Scientist: The target is RNA polymerase subunit sigma-70 from Eubacteriales.

Target sequence: MSHESFDTKYLSYLSGFIRKHDGKAFAELYNYTYQRVYKYAFAFLKDPYLAQDAVQEIYTSIYKNIDALKEDSLFHSWMNQIIYHICCDFSRKAGSSQNEQTDFTSDPRVLSIASEEDCFRDISDREFLAHYREALDELPFAERQAFLLRYEHDLKLEEIAVFLDCSLSTAKRHLRASKRHLAERLKSFQN

Starting binder: SELEEEYDEALRALRRIMRKFANSDDDDDDDDDSELDRQLREVMQRVIELQRLLREEEEEDDE

Computed backbone of the complex, before any changes:
């Protein structure tokens, strides 16, 4: 009881007033949900400033699109879909900005870089973490999100299913697939 | 530092746990409530906490 996801009935209650553009109800939504929403955005984006920007866009989108909600009882699920889509959009922008690394350019010392294969086969634990993060970034978003929410944020499967707007069975499938794909991508670093 | 040693130990534990997942069959019935699942959750939370503490330590040294 004290450790719960958002109270769906309370959110539905607030949505009825937010549809009437009640600023106090919207402020209460923000205060009630902010820490959780930021936590989820940070799990997606891994950058505190990007997470802050995503959170701002999430609440702007909720306010601008509340009239599209068909029933107040659907508000919690609807809000989680907005959170997920906006985090995905921000994640794509962050990923595309990594394509312009300068160490990609031809440098006179390229031959010393070419021996990296031995590093990847017998690497330090800190280098393993970097490959873990790369492998995680390569997962489909639903698998990556399920894995992060489960293992980095210690959420229950029921909470993950609510966040991803899917069945418990589907959340389990995403989590199982994430573990399989991570293990597969990390296999060459596991001597 | 002591934090860096703890961090290296946590990363070594993470690597070991991920190796165990790689050797575990996909059809393993001990998925969500397994000891391995619990260990991964604990290690990941410890890695994240140590990362945060090490960043704070670096900022304090920067004075």
């Amino acid at each position: 009881m004290s450790h719960e996801s958002f109270d769906t009935k309370y959110l539905s209650y607030l949505s009825g007033f937010i549809r009437k553009h009640d600023g106090k109800a919207f402020a209460e939504l923000y205060n009630y949900t902010y820490q959780r929403v930021y936590k989820y955005a940070f799990a997606f984006l891994k950058d505190p400033y990007l997470a802050q920007d995503a959170v701002q866009e999430i609440y702007t989108s909720i306010y601008k699109n509340i009239d599209a909600l068909k029933e107040d009882s659907l508000f919690h699920s609807w809000m989680n879909q907005i959170i997920y889509h906006i985090c995905c959009d921000f994640s794509r922008k962050a990923g595309s900005s990594q394509n312009e690394q300068t160490d990609f350019t031809s440098d006179p010392r390229v031959l010393s870089i070419a021996s990296e294969e031995d590093c990847f086969r017998d690497i330090s634990d800190r280098e393993f973490l970097a490959h873990y993060r790369e492998a995680l970034d390569e997962l489909p978003f639903a698998e990556r999100q399920a894995f992060l929410l489960r293992y980095e944020h210690d959420l229950k499967l029921e909470e993950i299913a609510v966040f991803l707007d899917c069945s418990l069975s589907t959340a389990k499938r995403h989590l199982r697939a994430s573990k399989r794909h991570l293990a597969e991508r990390l296999k060459s670093f596991q001597n | 530092s002591e934090l860096e040693e703890e961090y290296d130990e946590a990363l070594r534990a993470l690597r070991r746990i991920m190796r165990k997942f790689a050797n575990s069959d996909d059809d393993d019935d001990d998925d969500d409530d397994s000891e391995l699942d619990r260990q991964l959750r604990e290690v990941m939370q410890r890695v994240i906490e140590l990362q945060r503490l090490l960043r704070e330590e670096e900022e304090e040294d920067d004075e």

All structures and changes in binding here are computational predictions, not measurements.

What happens with R to L at binder position 41 and M to F at 44?

Colleague: Predicted affinity is lower, so both are dropped. In the binder's second helix, L41 loses arginine's salt bridge to target D154, while F44 adds contact with target F147. The binder shifts, and its R15 loses hydrogen bonds. Either mutation could be responsible.

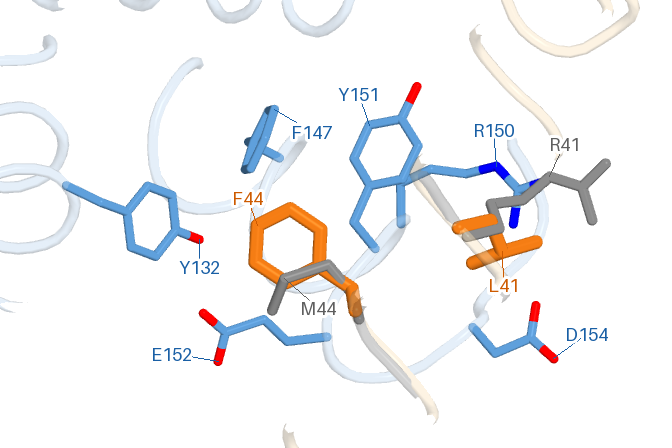
R to L at 41 and M to F at 44 near target F147, Y151 and D154, with old side chains gray, new ones orange and target residues blue. Only one of the repeated predictions is pictured each time, with dashes for its possible hydrogen bonds; the description keeps to bonds found in a majority of the models.

Scientist: And D to E at position 28?

Colleague: Computed binding is about the same, so D28 stays. Neither acid makes lasting contact with the target from this loop position.

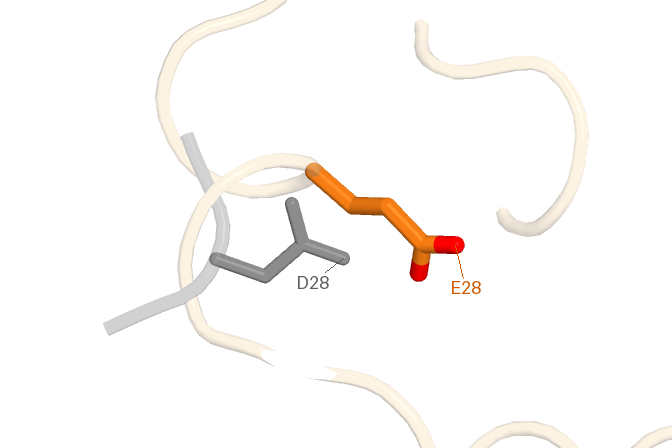
D to E at 28, with no target residue close enough to draw.

Scientist: What about I to V at position 48 with Q to E at 51?

Colleague: Predicted affinity holds level, and neither is kept. In the second helix, the smaller V48 still meets target E152. Position 51 trades a glancing contact with target L129 for a salt bridge to R133 as the binder shifts, without net benefit.

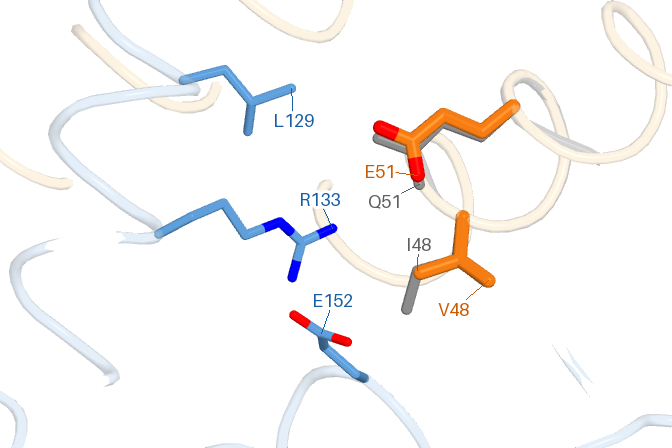
I to V at 48 and Q to E at 51, near target L129, R133 and E152.

Scientist: Suppose I to V at position 48 comes with R to G at 19?

Colleague: Computed binding hardly moves, so the starting sequence remains the working design. Position 19, in the first helix, nearly loses touch with target Q190, as does 48 with target E152. Those contacts seem to contribute little.

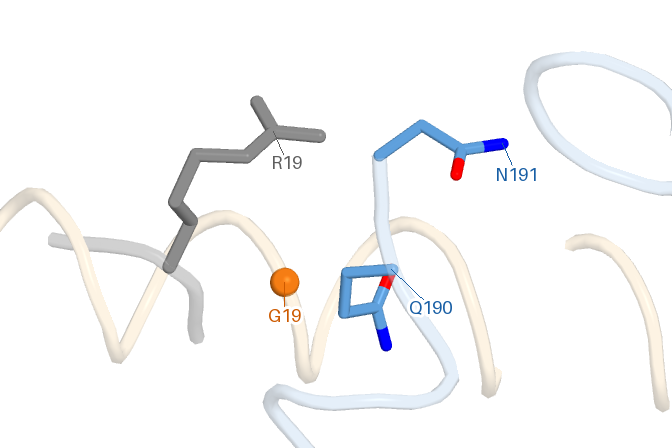
R to G at 19, beside target Q190 and N191.

Scientist: How does M to F at position 18 fare?

Colleague: Predicted affinity is higher, and this mutant becomes the working design. Methionine in the first helix lies against target F128, L182 and L186. Phenylalanine keeps those neighbors and also reaches Y132 and F147, suggesting that its broad ring fills this hydrophobic pocket better.

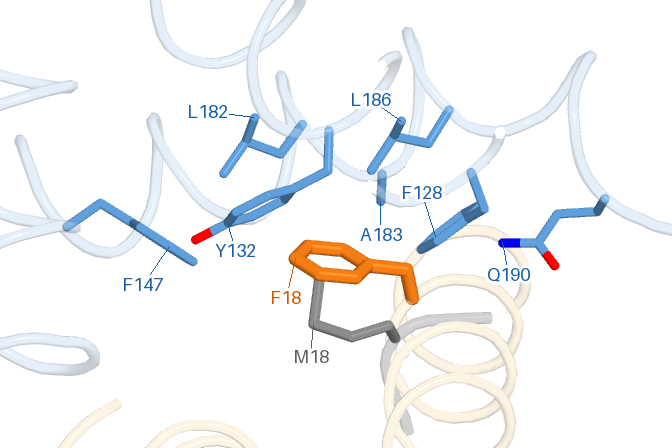
M to F at 18, among target F128, Y132, F147, L182 and L186.

Scientist: Then F to L at position 18, with D to E at 26?

Colleague: Computed binding goes down, and both are discarded. L18 retains target F128 and Y132 but loses F147, L182 and L186, and the binder moves. Loop position 26 has no stable contact either way, so an underfilled pocket is the likelier cause.

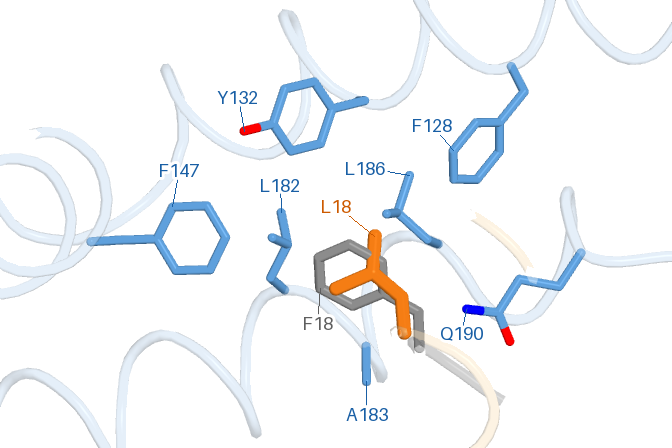
F to L at 18, among target F128, Y132, F147 and L186.

Scientist: What does D to I at position 37 do?

Colleague: Predicted affinity is far lower, so D37 stays. In the working design, this second-helix aspartate hydrogen-bonds to target Y151 and forms a salt bridge with K179. Isoleucine can do neither, which may explain the drop, though the mutant cannot be placed reliably enough to read its contacts.

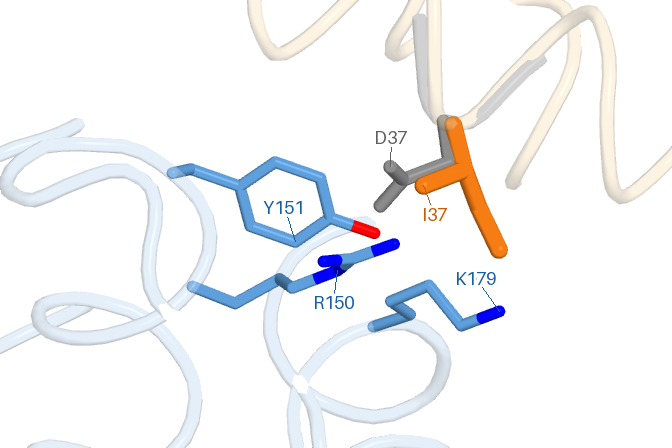
D to I at 37, near target R150, Y151 and K179.

Scientist: How about E to R at position 42 with I to V at 48?

Colleague: Computed binding goes up, and both join the working design. Their own contacts don't explain it: second-helix position 42 has no regular target partner before or after, and 48 still meets target E152. Elsewhere, binder D30 gains contact with target R176 and a backbone hydrogen bond to K179, which binder L40 now also touches. Neither mutation can be credited alone.

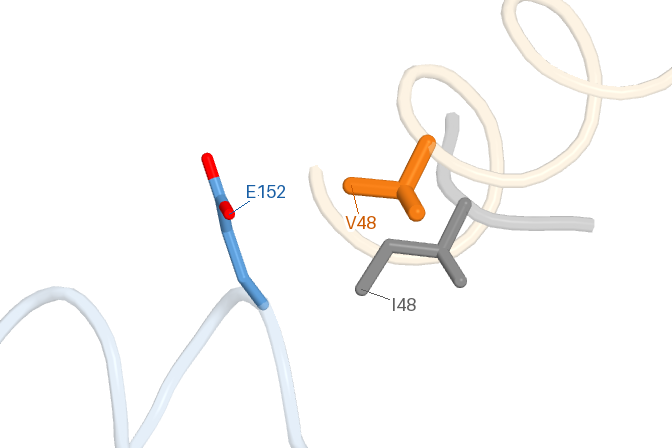
I to V at 48, beside target E152.

Scientist: And D to E at position 28 on this background?

Colleague: Predicted affinity is essentially unchanged, so it isn't kept. The longer acid again finds no consistent partner on the target.

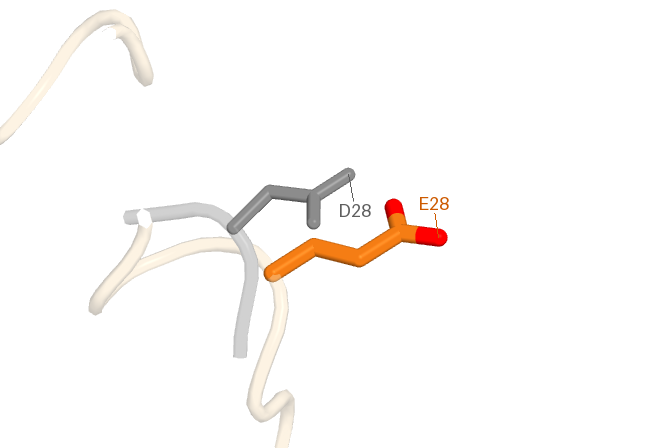
D to E at 28, with no target residue in range.

Scientist: What if R to T at position 16 accompanies D to E at 28?

Colleague: Computed binding stays level, and neither is adopted. Unlike arginine, T16 in the first helix rests against target I113 and E117, while 28 remains unengaged. The binder shifts, bringing its L3 to target F104 and its E6 to target S106, but added contacts need not mean added benefit.

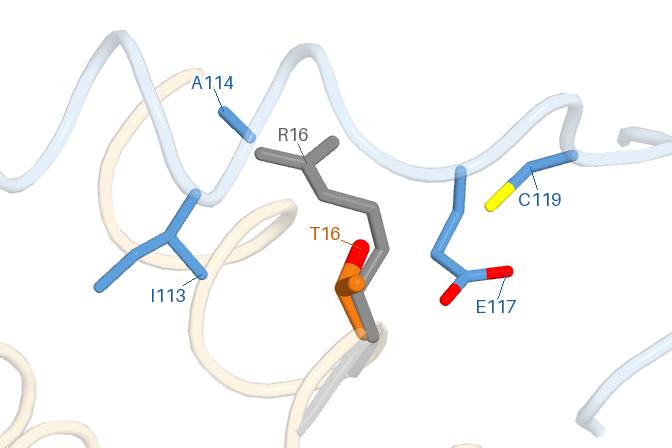
R to T at 16, near target I113 and E117.

Scientist: What comes of K to Q at position 20?

Colleague: There is little change in predicted affinity, so K20 remains. Neither side chain engages the target from this first-helix site, so the charge seems dispensable.

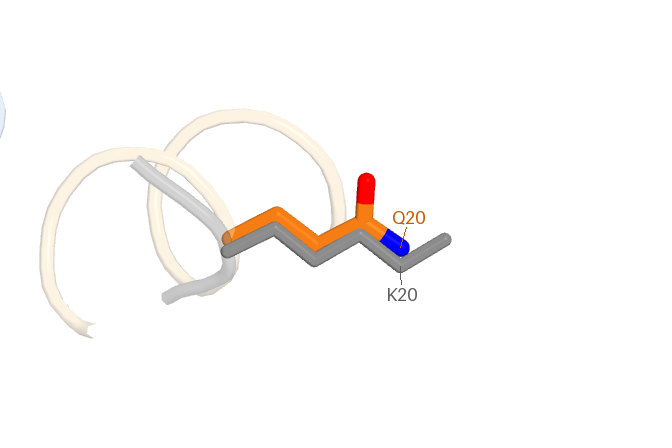
K to Q at 20, with no target residue near enough to show.

Scientist: And E to R at position 4 with F to Y at 18?

Colleague: Computed binding goes down sharply, and both are rejected. Position 4, early in the first helix, has no lasting contact either way. Y18 keeps most pocket neighbors but loses target A183, and binder R15 and D30 lose backbone hydrogen bonds. Burying tyrosine's polar hydroxyl is plausibly costly, although the charge reversal at 4 could contribute.

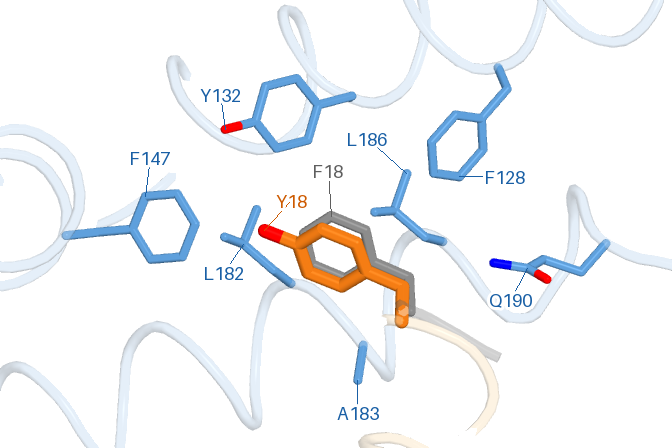
F to Y at 18, among target F128, Y132, F147 and A183.

Scientist: What about D to Y at position 32?

Colleague: Predicted affinity is much the same, so D32 stays. This loop aspartate touches target L157. Tyrosine also reaches target K172 and L175 and hydrogen-bonds to R150, so the contacts don't explain the lack of gain.

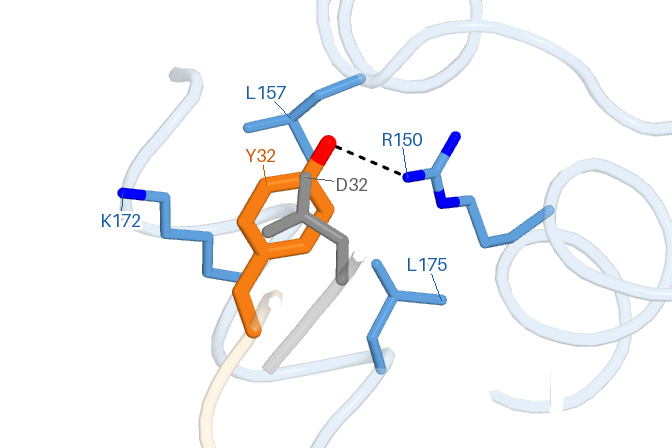
D to Y at 32, near target R150, L157, K172 and L175.

Scientist: How does D to P at position 37 compare?

Colleague: Computed binding goes down a long way, and aspartate is retained. Proline only grazes target Y151, losing the hydrogen bond there and the salt bridge to K179, and the binder shifts. Proline may also disturb the helix, but the drop with isoleucine suggests that the missing carboxylate matters.

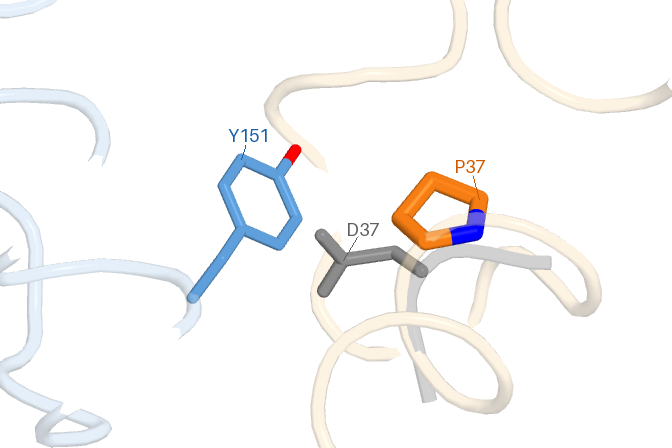
D to P at 37, beside target Y151.

Scientist: Take D to E at position 32 with M to K at 44.

Colleague: Predicted affinity is much lower, so neither carries forward. E32 keeps the contact with target L157. K44 hydrogen-bonds to target Y132 but loses methionine's contacts with F147 and E152, and the binder repositions. I suspect a charged group suits this largely aromatic patch poorly, though the mutations aren't separated.

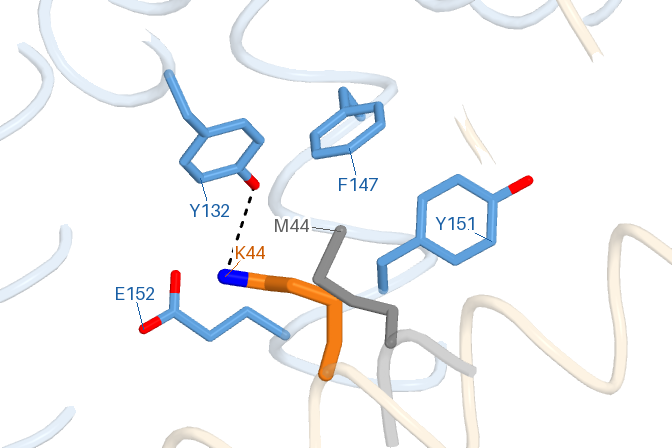
M to K at 44, among target Y132, F147, Y151 and E152.

Scientist: And R to N at position 12 with D to E at 31?

Colleague: Computed binding is roughly unchanged, and the working design stands. In the first helix, N12 gives up arginine's salt bridge to target D125. In the loop, E31 turns a faint contact with target R176 into a salt bridge. The effects may cancel, or both may be small.

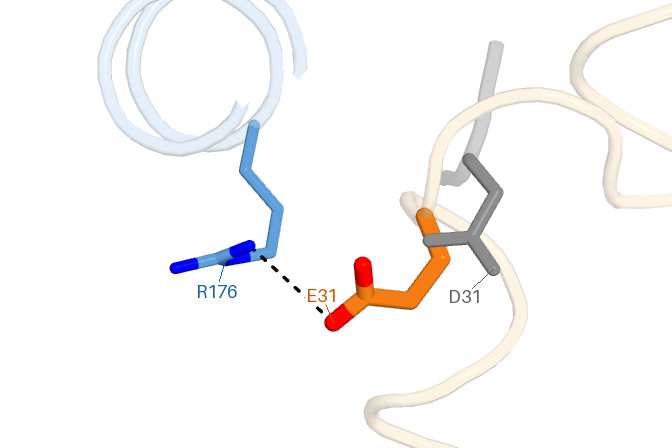
D to E at 31, beside target R176.

Scientist: What happens with R to D at position 41?

Colleague: This mutant's predicted affinity is far lower, so R41 stays. Arginine lies along target R150 and Y151, despite R150's like charge. The shorter aspartate loses R150 and puts a negative charge near target D154, and the binder shifts. Repulsion and lost packing probably both contribute.

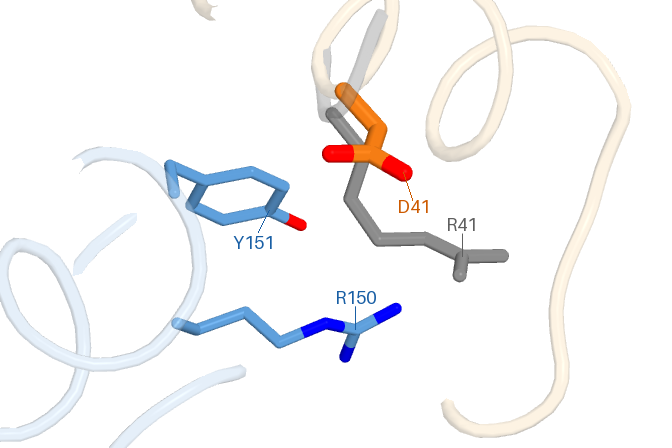
R to D at 41, near target R150 and Y151.

Scientist: Which design is best overall?

Colleague: The working design carrying M to F at position 18, E to R at 42 and I to V at 48. Its predicted affinity is far higher than the starting binder's, and its interface is modelled with confidence.

Final binder: SELEEEYDEALRALRRIFRKFANSDDDDDDDDDSELDRQLRRVMQRVVELQRLLREEEEEDDE

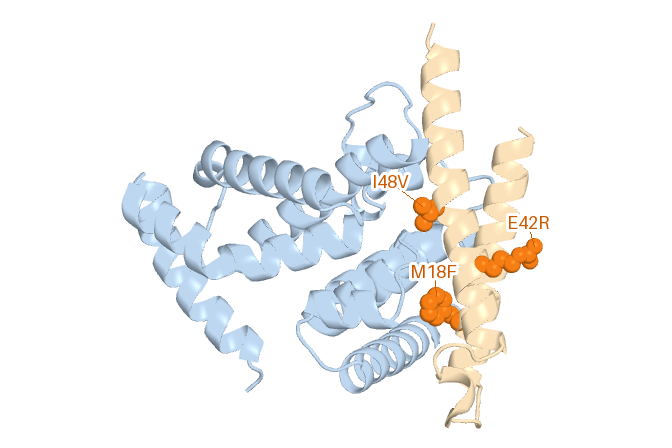
The whole final complex, with the target pale blue, the binder pale orange and the mutated side chains as orange spheres.

Scientist: So what does this target want from a binder?

Colleague: The predictions favor phenylalanine at binder position 18, in the pocket lined by target F128, Y132, F147, L182 and L186. On the second helix, they favor aspartate at 37 for target Y151 and K179, arginine at 41 along target R150 and Y151, and probably a flexible, nonpolar methionine at 44. Binder R42 and V48 are favored as a pair. Binder D8 and R15 form salt bridges to target R126 and D125, respectively, though their importance is untested.

The predictions argue against isoleucine or proline at 37 and aspartate at 41. Less certainly, since the evidence comes from paired mutations, they disfavor leucine or tyrosine at 18, leucine at 41, and lysine or phenylalanine at 44. Extra contacts from 16, 31, 32 or 51 bring no clear computed gain in these mutants, so a well-filled pocket and the chemistry around target Y151 come first.